# Shaping a minibinder to a Kitasatospora EsaB/YukD protein

The surface this binder covers on its target, an EsaB/YukD family protein from Kitasatospora, combines an exposed stretch of backbone, a hydrophobic patch on a sheet and a charged rim. All structures and binding outcomes here come from computer prediction, not from an assay.

Target sequence: MTAQNPIPVVLATTMVTEQWDLELPDTVLVQSIIVKLIATPGMPFREQDDNGRRVPYRLMWREGDRFLNETETLAGAGVQPHDTLVMTRQARAGQAADAR

Starting binder, 83 residues: SLNKKEAARLAQSLIDSPYEENDVITKEAIRDFIKRLKSYGFEAEFKESPSGKVAAVEFVYKNEKGEKVLQVLLYIPAEDIVN

Folding the sequences together gives this model.
Amino acid sequence: MTAQNPIPVVLATTMVTEQWDLELPDTVLVQSIIVKLIATPGMPFREQDDNGRRVPYRLMWREGDRFLNETETLAGAGVQPHDTLVMTRQARAGQAADAR
Amino acid sequence: SLNKKEAARLAQSLIDSPYEENDVITKEAIRDFIKRLKSYGFEAEFKESPSGKVAAVEFVYKNEKGEKVLQVLLYIPAEDIVN
């Protein structure tokens, strides 16, 4: 993963013991960060679930106590170095429609 | 009882199953999901963050000795939950 304006973060998942120290670009859209994380070798993120449906991930910003919008940036949200971002899946109707 | 790997596989399967296929997550659907987790041997509960903006279903699998071998926090935006 290559970052151009990197900040250090802790990336976590819903499995409480899974986390990584990463550098992420703070000026790109959250949606772009998610796409790159799914594509990163060695990460446990899956493009499709066991039913063949696309897995919709979002980033939860722990220190800010909220989910990040896909169209904001880390800098725009105010994410600080060493903050924790949780890669979490959601179950929504768009998810089911995308999986067909 | 299940080991960590078996419990994680079961947890992933339950998370992958849609417990709400429509666009709305209700408190009833969350309650039903928690009941289902419990039926598979997990301890499960609903939690809210200090600001109330983030909710979670936390579930834990404990082995025969009572040791926690798996802990999962499935986060949900509070705004996605309909009362």
């Amino acid at each position: 993963m290559t970052a151009q304006n990197p900040i250090p973060v802790v990336l976590a998942t819903t499995m409480v013991t899974e986390q990584w120290d990463l550098e992420l670009p703070d000026t790109v859209l959250v949606q772009s960060i998610i796409v790159k994380l799914i594509a990163t070798p060695g990460m446990p993120f899956r493009e499709q679930d066991d039913n063949g449906r696309r897995v919709p991930y979002r980033l939860m910003w722990r220190e800010g106590d909220r989910f990040l919008n896909e169209t904001e940036t880390l800098a725009g949200a105010g994410v600080q170095p060493h903050d924790t971002l949780v890669m979490t899946r959601q179950a929504r109707a768009g998810q089911a429609a995308d999986a067909r | 009882s299940l080991n960590k790997k078996e419990a994680a596989r079961l947890a992933q399967s339950l998370i992958d199953s849609p417990y709400e296929e429509n666009d709305v997550i209700t408190k009833e659907a969350i309650r039903d999901f928690i009941k289902r987790l419990k039926s598979y041997g997990f301890e499960a509960e609903f939690k809210e963050s200090p600001s109330g903006k983030v909710a979670a279903v936390e579930f834990v699998y404990k082995n025969e000795k009572g040791e926690k071998v798996l802990q999962v926090l499935l986060y949900i935006p509070a705004e996605d939950i309909v009362n």

At the start, Q71 and L73 in binder strand 3 pair with the backbone of target V16 and T14. Binder V54, Y75 and P77 cover the patch around target M60 and F67. On the rim, binder S49 and S51 hydrogen-bond to target D65, and binder D16 forms salt bridges with target R46 and R89. Below, residues belong to the binder unless labelled as the target's.

## Helix 1 and the loop after it

The first candidate, E21M, is expected to bind no differently from the starting design. The helix 1 glutamate has no steady partner, and methionine only grazes target A91, apparently burying too little to matter. E21 stays.

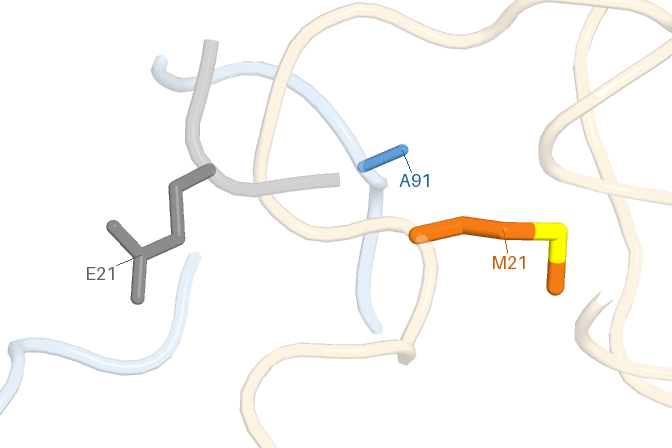
E21M beside target A91, with the old binder overlaid on the new pose, the old side chain gray, the new one orange and target residues blue. In every panel, a dashed line is a polar contact in that particular model; only those that persist from model to model count as bonds in the text.

With N22W, the binder is predicted to bind as before. Asparagine and tryptophan alike only brush target R92 and A93, which suggests that this loop position offers a large ring no pocket. The swap is dropped.

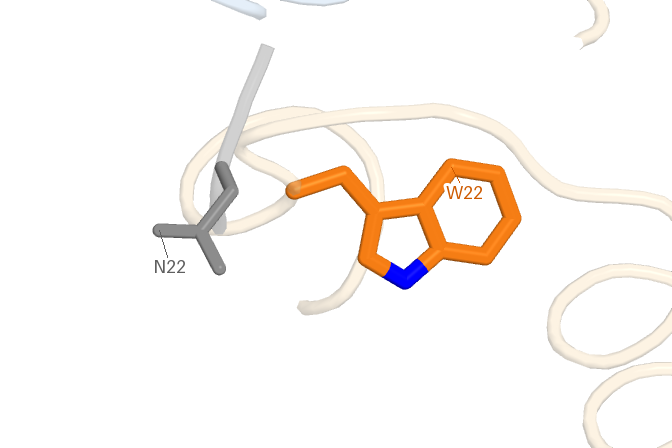
N22W with the old binder overlaid on the new pose and no target residue close enough to draw.

## Strand 3 and its surroundings

The P18N, L74Q and I76M variant's modelled grip is far looser. It has no reliable docked position, so its contacts cannot be read. Beforehand, P18 has no steady partner, L74 grazes target T14 and R89, and I76 grazes target F67. No single swap can be blamed, and none is kept.

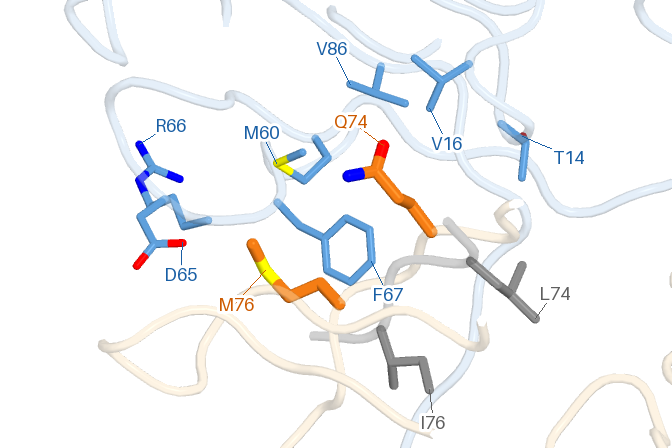
L74Q and I76M with target T14, V16, M60 and F67 among the residues drawn.

For P18D, P50E and I76R, computed affinity declines. Position 18 remains out of contact, while 50 and 76 still just skim target D65 and F67, respectively. V54, however, loses its packing on target F67. Placing an acid near an aspartate, or a charge beside an aromatic patch, may be costly. All three are discarded.

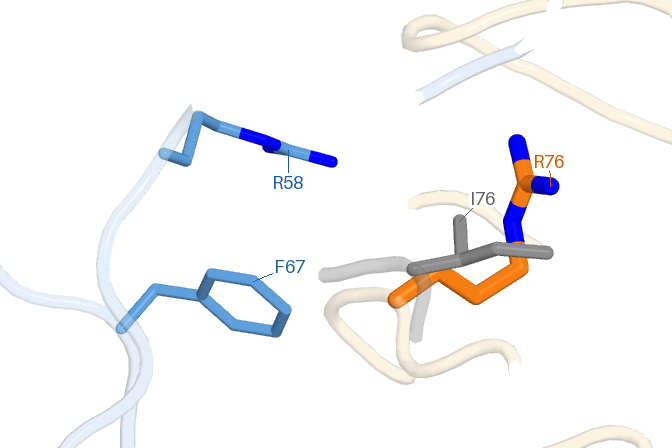
I76R near target R58 and F67.

L74D on its own is predicted to bind more loosely. Where leucine brushes target T14 and R89, aspartate brushes target T88. The binder shifts, losing the Q71 backbone pairing with target V16 and the D16 salt bridge to target R89. Aspartate is a poor strand former and may unsettle this edge, so L74 stays.

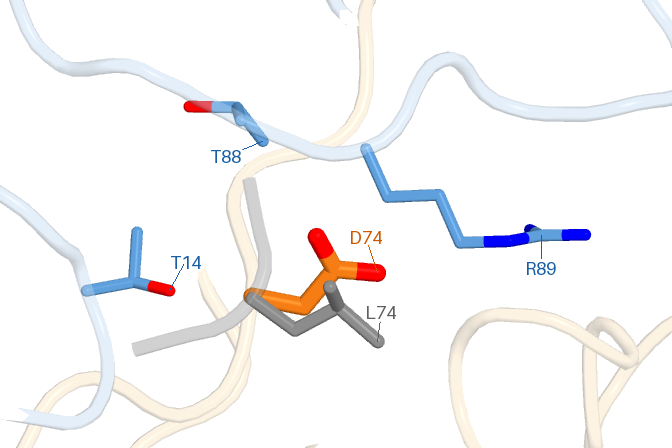
L74D with target T14, T88 and R89.

Carrying S51F, L73V and Y75L, the binder is predicted to bind much less readily, and no trustworthy pose emerges. The swaps remove the serine hydroxyl that bonds to target D65, shorten the side chain against target V16, and take away the ring lying on target M60, F67, V86 and T88. Any of these could hurt, and all are rejected.

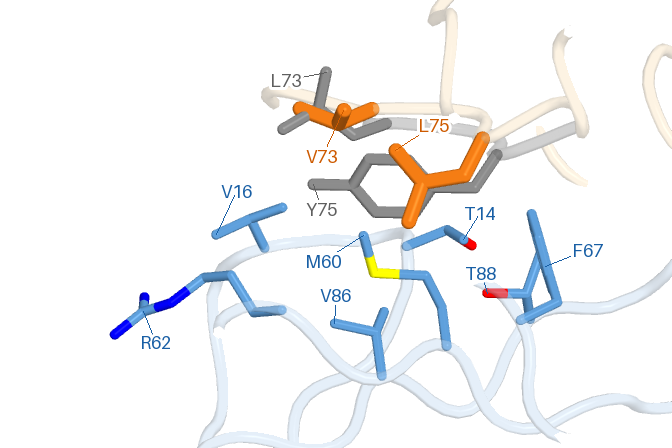
Y75L and L73V with target T14, V16, M60, F67 and V86 among the residues drawn.

The L70A variant's predicted grip is tighter. Leucine only skims target M15, and alanine has no steady contact, so the contacts do not explain the gain. This becomes the best design so far.

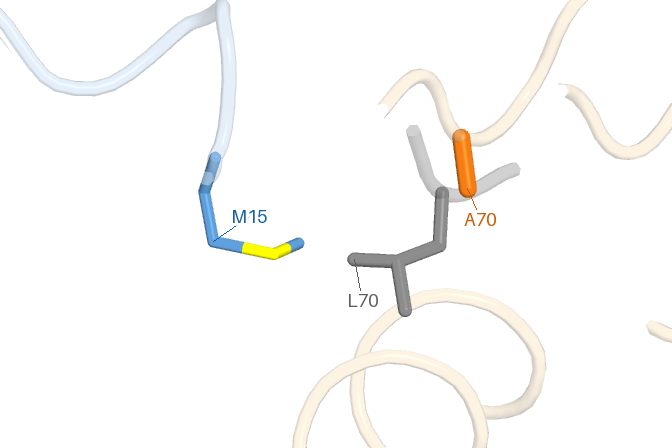
L70A beside target M15.

In silico, Q12L, Y19L and Q71R together lower affinity. L12 settles onto target M15, and R71 keeps the backbone pairing and packing with target V16. But L19 merely grazes target R92, where tyrosine had rested on target A91, and I25 also leaves that alanine as the binder shifts. The lost cover may outweigh the new packing. The set is dropped.

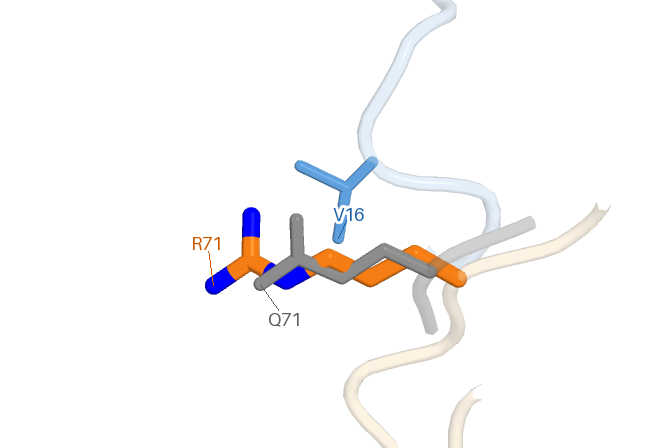
Q71R beside target V16.

## The helices and the paired backbone

K4Q, E20D and E28K give a candidate whose predicted binding is indistinguishable from that of the best design so far. None of these helical positions holds a steady target contact before or after, and P18 simply takes over from I25 against target A91. The swaps are not retained.

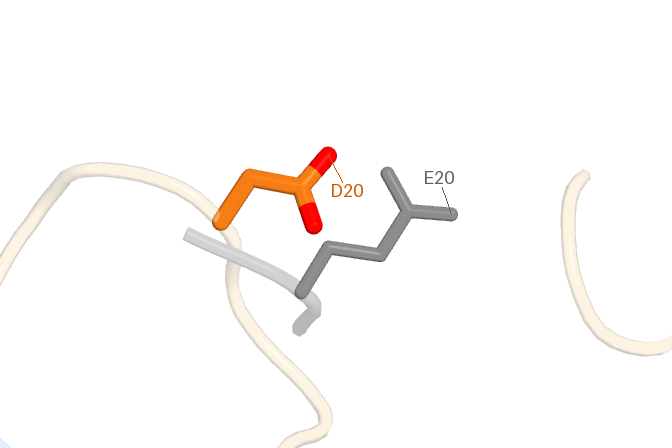
E20D, with no target residue near enough to draw.

With S51R, Q71L and L73Y, the binder is expected to bind far less readily. R51 keeps a backbone hydrogen bond and packing with target D65, but loses serine's other bonds and forms no salt bridge. L71 still touches target V16 without the backbone pairing, while Y73 preserves leucine's contacts. Y19 also leaves target A91. The missing hydrogen bonds are a plausible cause, and the set is discarded.

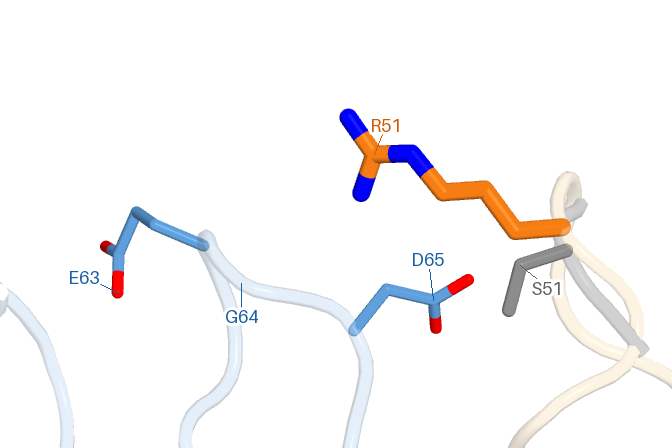
S51R near target E63, G64 and D65.

The Y19L, A29I and A70L variant has a tighter modelled grip. L19 lies against target R89 as well as A91, the restored L70 packs on target M15, and I29 in helix 2 stays out of contact. Q12 also reaches target M15, and K4 hydrogen-bonds to target T17. Broader packing may explain the gain, but Y19L has also appeared in a losing set and removing L70 helped earlier, so context seems to matter. All three enter the best design so far.

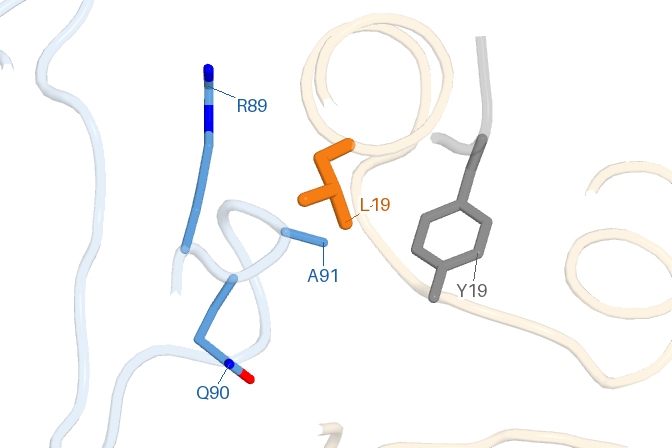
Y19L with target R89, Q90 and A91, the old binder overlaid on the new pose.

For L70G, Q71E and E79K, computed affinity falls steeply. Glycine gives up the packing on target M15, E71 retains the contacts with target V16, and position 79 stays unengaged. The K4 bond to target T17 and P77's contact with target Q90 disappear. Since alanine is tolerated at 70, glycine's flexibility in a strand is a likelier suspect than lost bulk, though the swaps cannot be separated. None is kept.

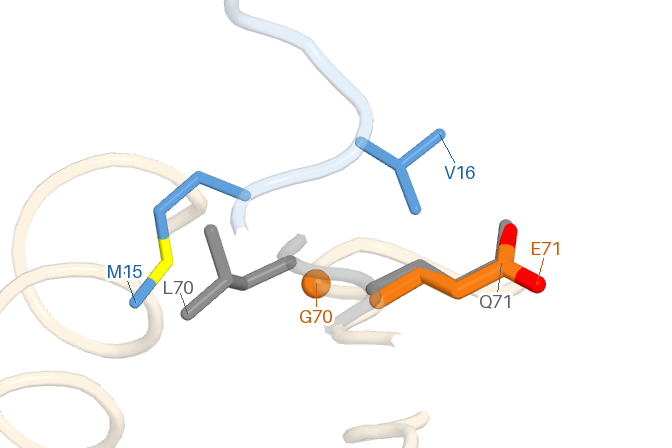
Q71E and L70G beside target M15 and V16.

The candidate with Q12L, P18F, Y40N and V72Y is predicted to bind more tightly. Valine at 72 packs on target T14, whereas tyrosine spans both target T14 and M15, and L74 now settles on target T14 too. Position 12 lets go of target M15, while 18 and 40 remain clear of the target. Fuller cover of this edge is a reasonable explanation, although V72Y is never tested alone. All four join the best design so far.

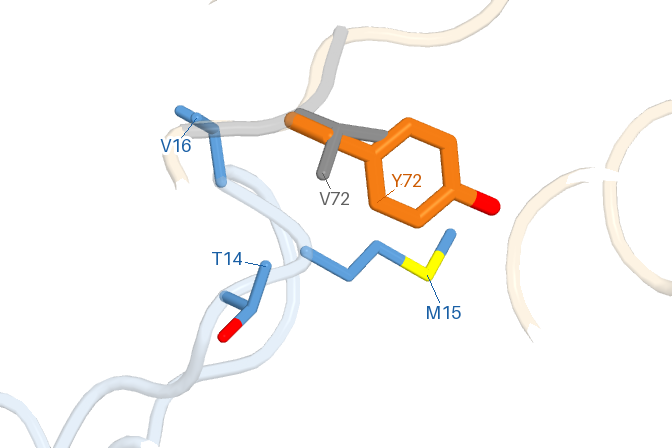
V72Y with target T14, M15 and V16.

## The charged rim and the aromatic patch

Given D16W, Y72M, P77L and D80S, the binder is predicted to bind much less readily. W16 trades the salt bridge with target R89 for packing on target R46, V55 and R89. M72 keeps tyrosine's partners, L77 stays on target F67 and adds a backbone bond to target Q90, and S80 loses a faint contact. Elsewhere, D23's salt bridge to target R92 and Q71's backbone pairing break. The new packing seemingly cannot repay these polar losses, and the set is dropped.

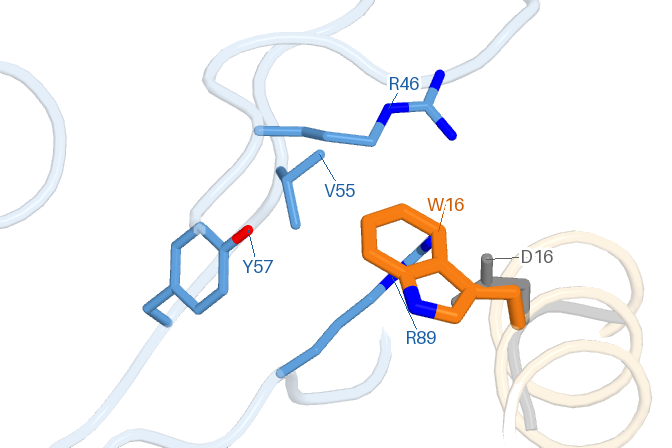
D16W among target R46, V55, Y57 and R89.

The D16E variant's modelled grip is no tighter or looser. The longer acid keeps the salt bridge to target R89 and also reaches target R46, without evident benefit. Either acid appears to suit these arginines, and D16 stays.

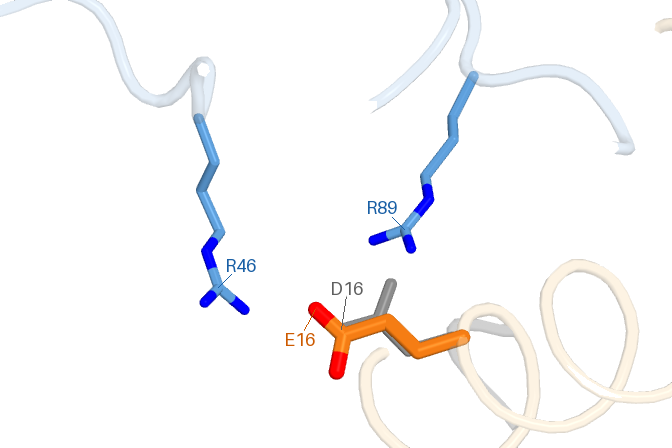
D16E with target R46 and R89.

In silico, S49K is on par with the best design so far. Lysine replaces serine's hydrogen bond to target D65 with packing and a salt bridge, while D23 loses its bridge to target R92. The changes may cancel, and S49 remains.

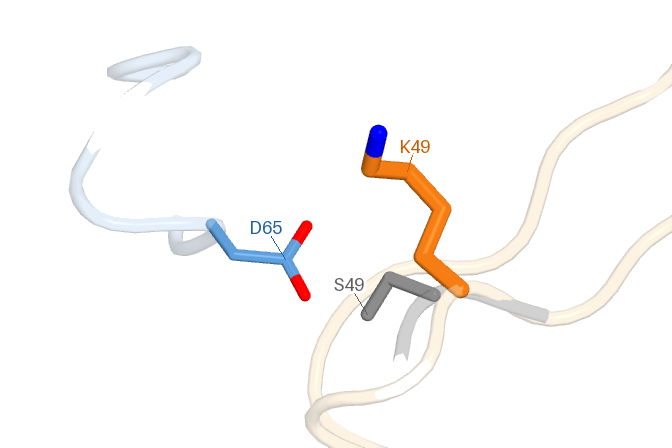
S49K beside target D65.

N22Q, Y72F, L74E and D80K are expected to loosen binding. F72 keeps its packing on target T14 and M15, E74 adds a hydrogen bond to target T14, and positions 22 and 80 remain peripheral. E79 gains a salt bridge to target R58, but D23's bridge to target R92 and Y75's backbone bond to target Q90 are lost. The result echoes L74D, hinting that an acid fits poorly at 74. The swaps are discarded.

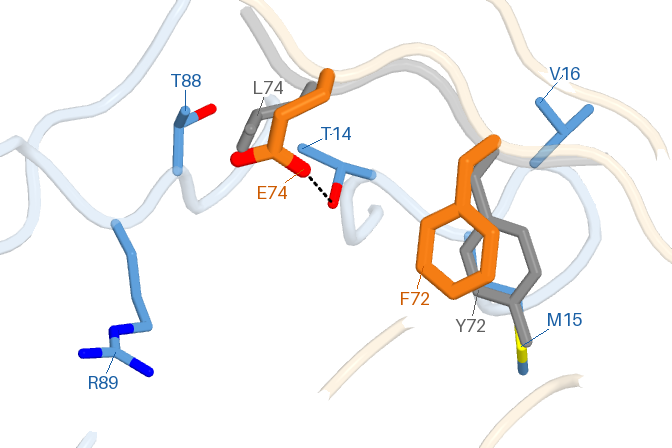
Y72F and L74E with target T14, M15, V16, T88 and R89.

With I15A, P50Q and P77V, the binder is expected to bind far less readily. A15 loses a light touch on target T14, and Q50 still only skims target D65. V77 stays on target F67 and adds a backbone bond to target Q90. However, Y75 slips off target F67 and L74 off target T14, so replacing the rigid proline at 77 may disturb how the strand sits. None is carried forward.

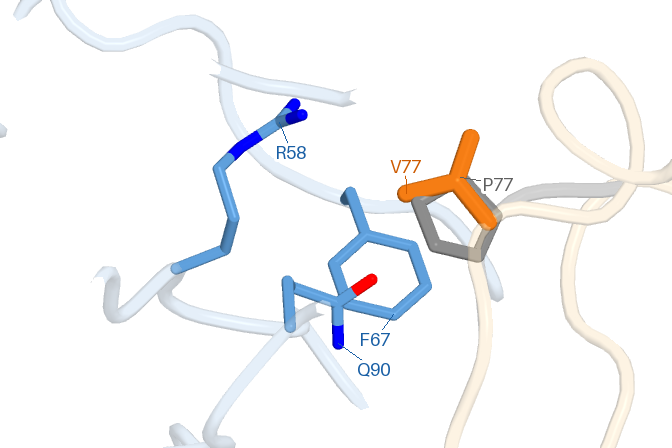
P77V with target R58, F67 and Q90.

## The whole interface

The best design overall carries Q12L, P18F, Y19L, A29I, Y40N and V72Y, with position 70 back at leucine. It is predicted to bind far better than the start, with a confidently modelled interface.

Final binder: SLNKKEAARLALSLIDSFLEENDVITKEIIRDFIKRLKSNGFEAEFKESPSGKVAAVEFVYKNEKGEKVLQYLLYIPAEDIVN

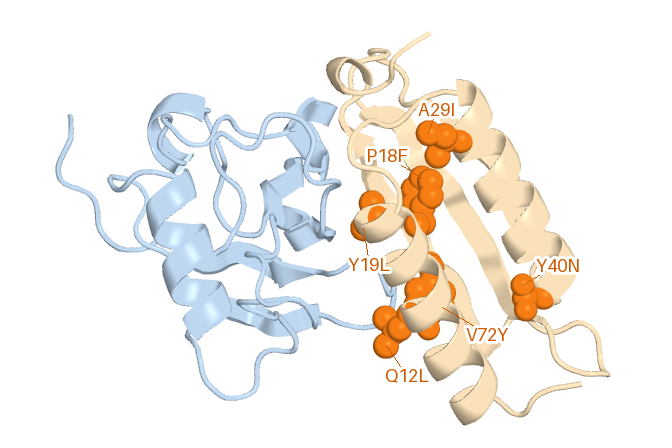
The final complex, with the target pale blue, the binder pale orange and side chains that differ from the start as orange spheres.

The predictions favor a binder whose strand 3 pairs with target V16 and T14 through Q71 and L73, with tyrosine at 72 over target T14 and M15, and leucine at 74. The patch around target M60 and F67 takes hydrophobic cover from V54, Y75 and P77, while L19 lies along target R89 to A91. On the rim, the favored pattern is an acid at 16 facing target R89, D23 facing target R92, and serine at 51 with serine or lysine at 49 facing target D65.

The predictions disfavor aspartate at 74. Less certainly, because these swaps come only in groups, they argue against glycine at 70, bulky residues at 16 or 51, and replacing Q71, Y75, I76 or P77. Extra hydrophobic bulk at 21 or 22 brings no predicted gain.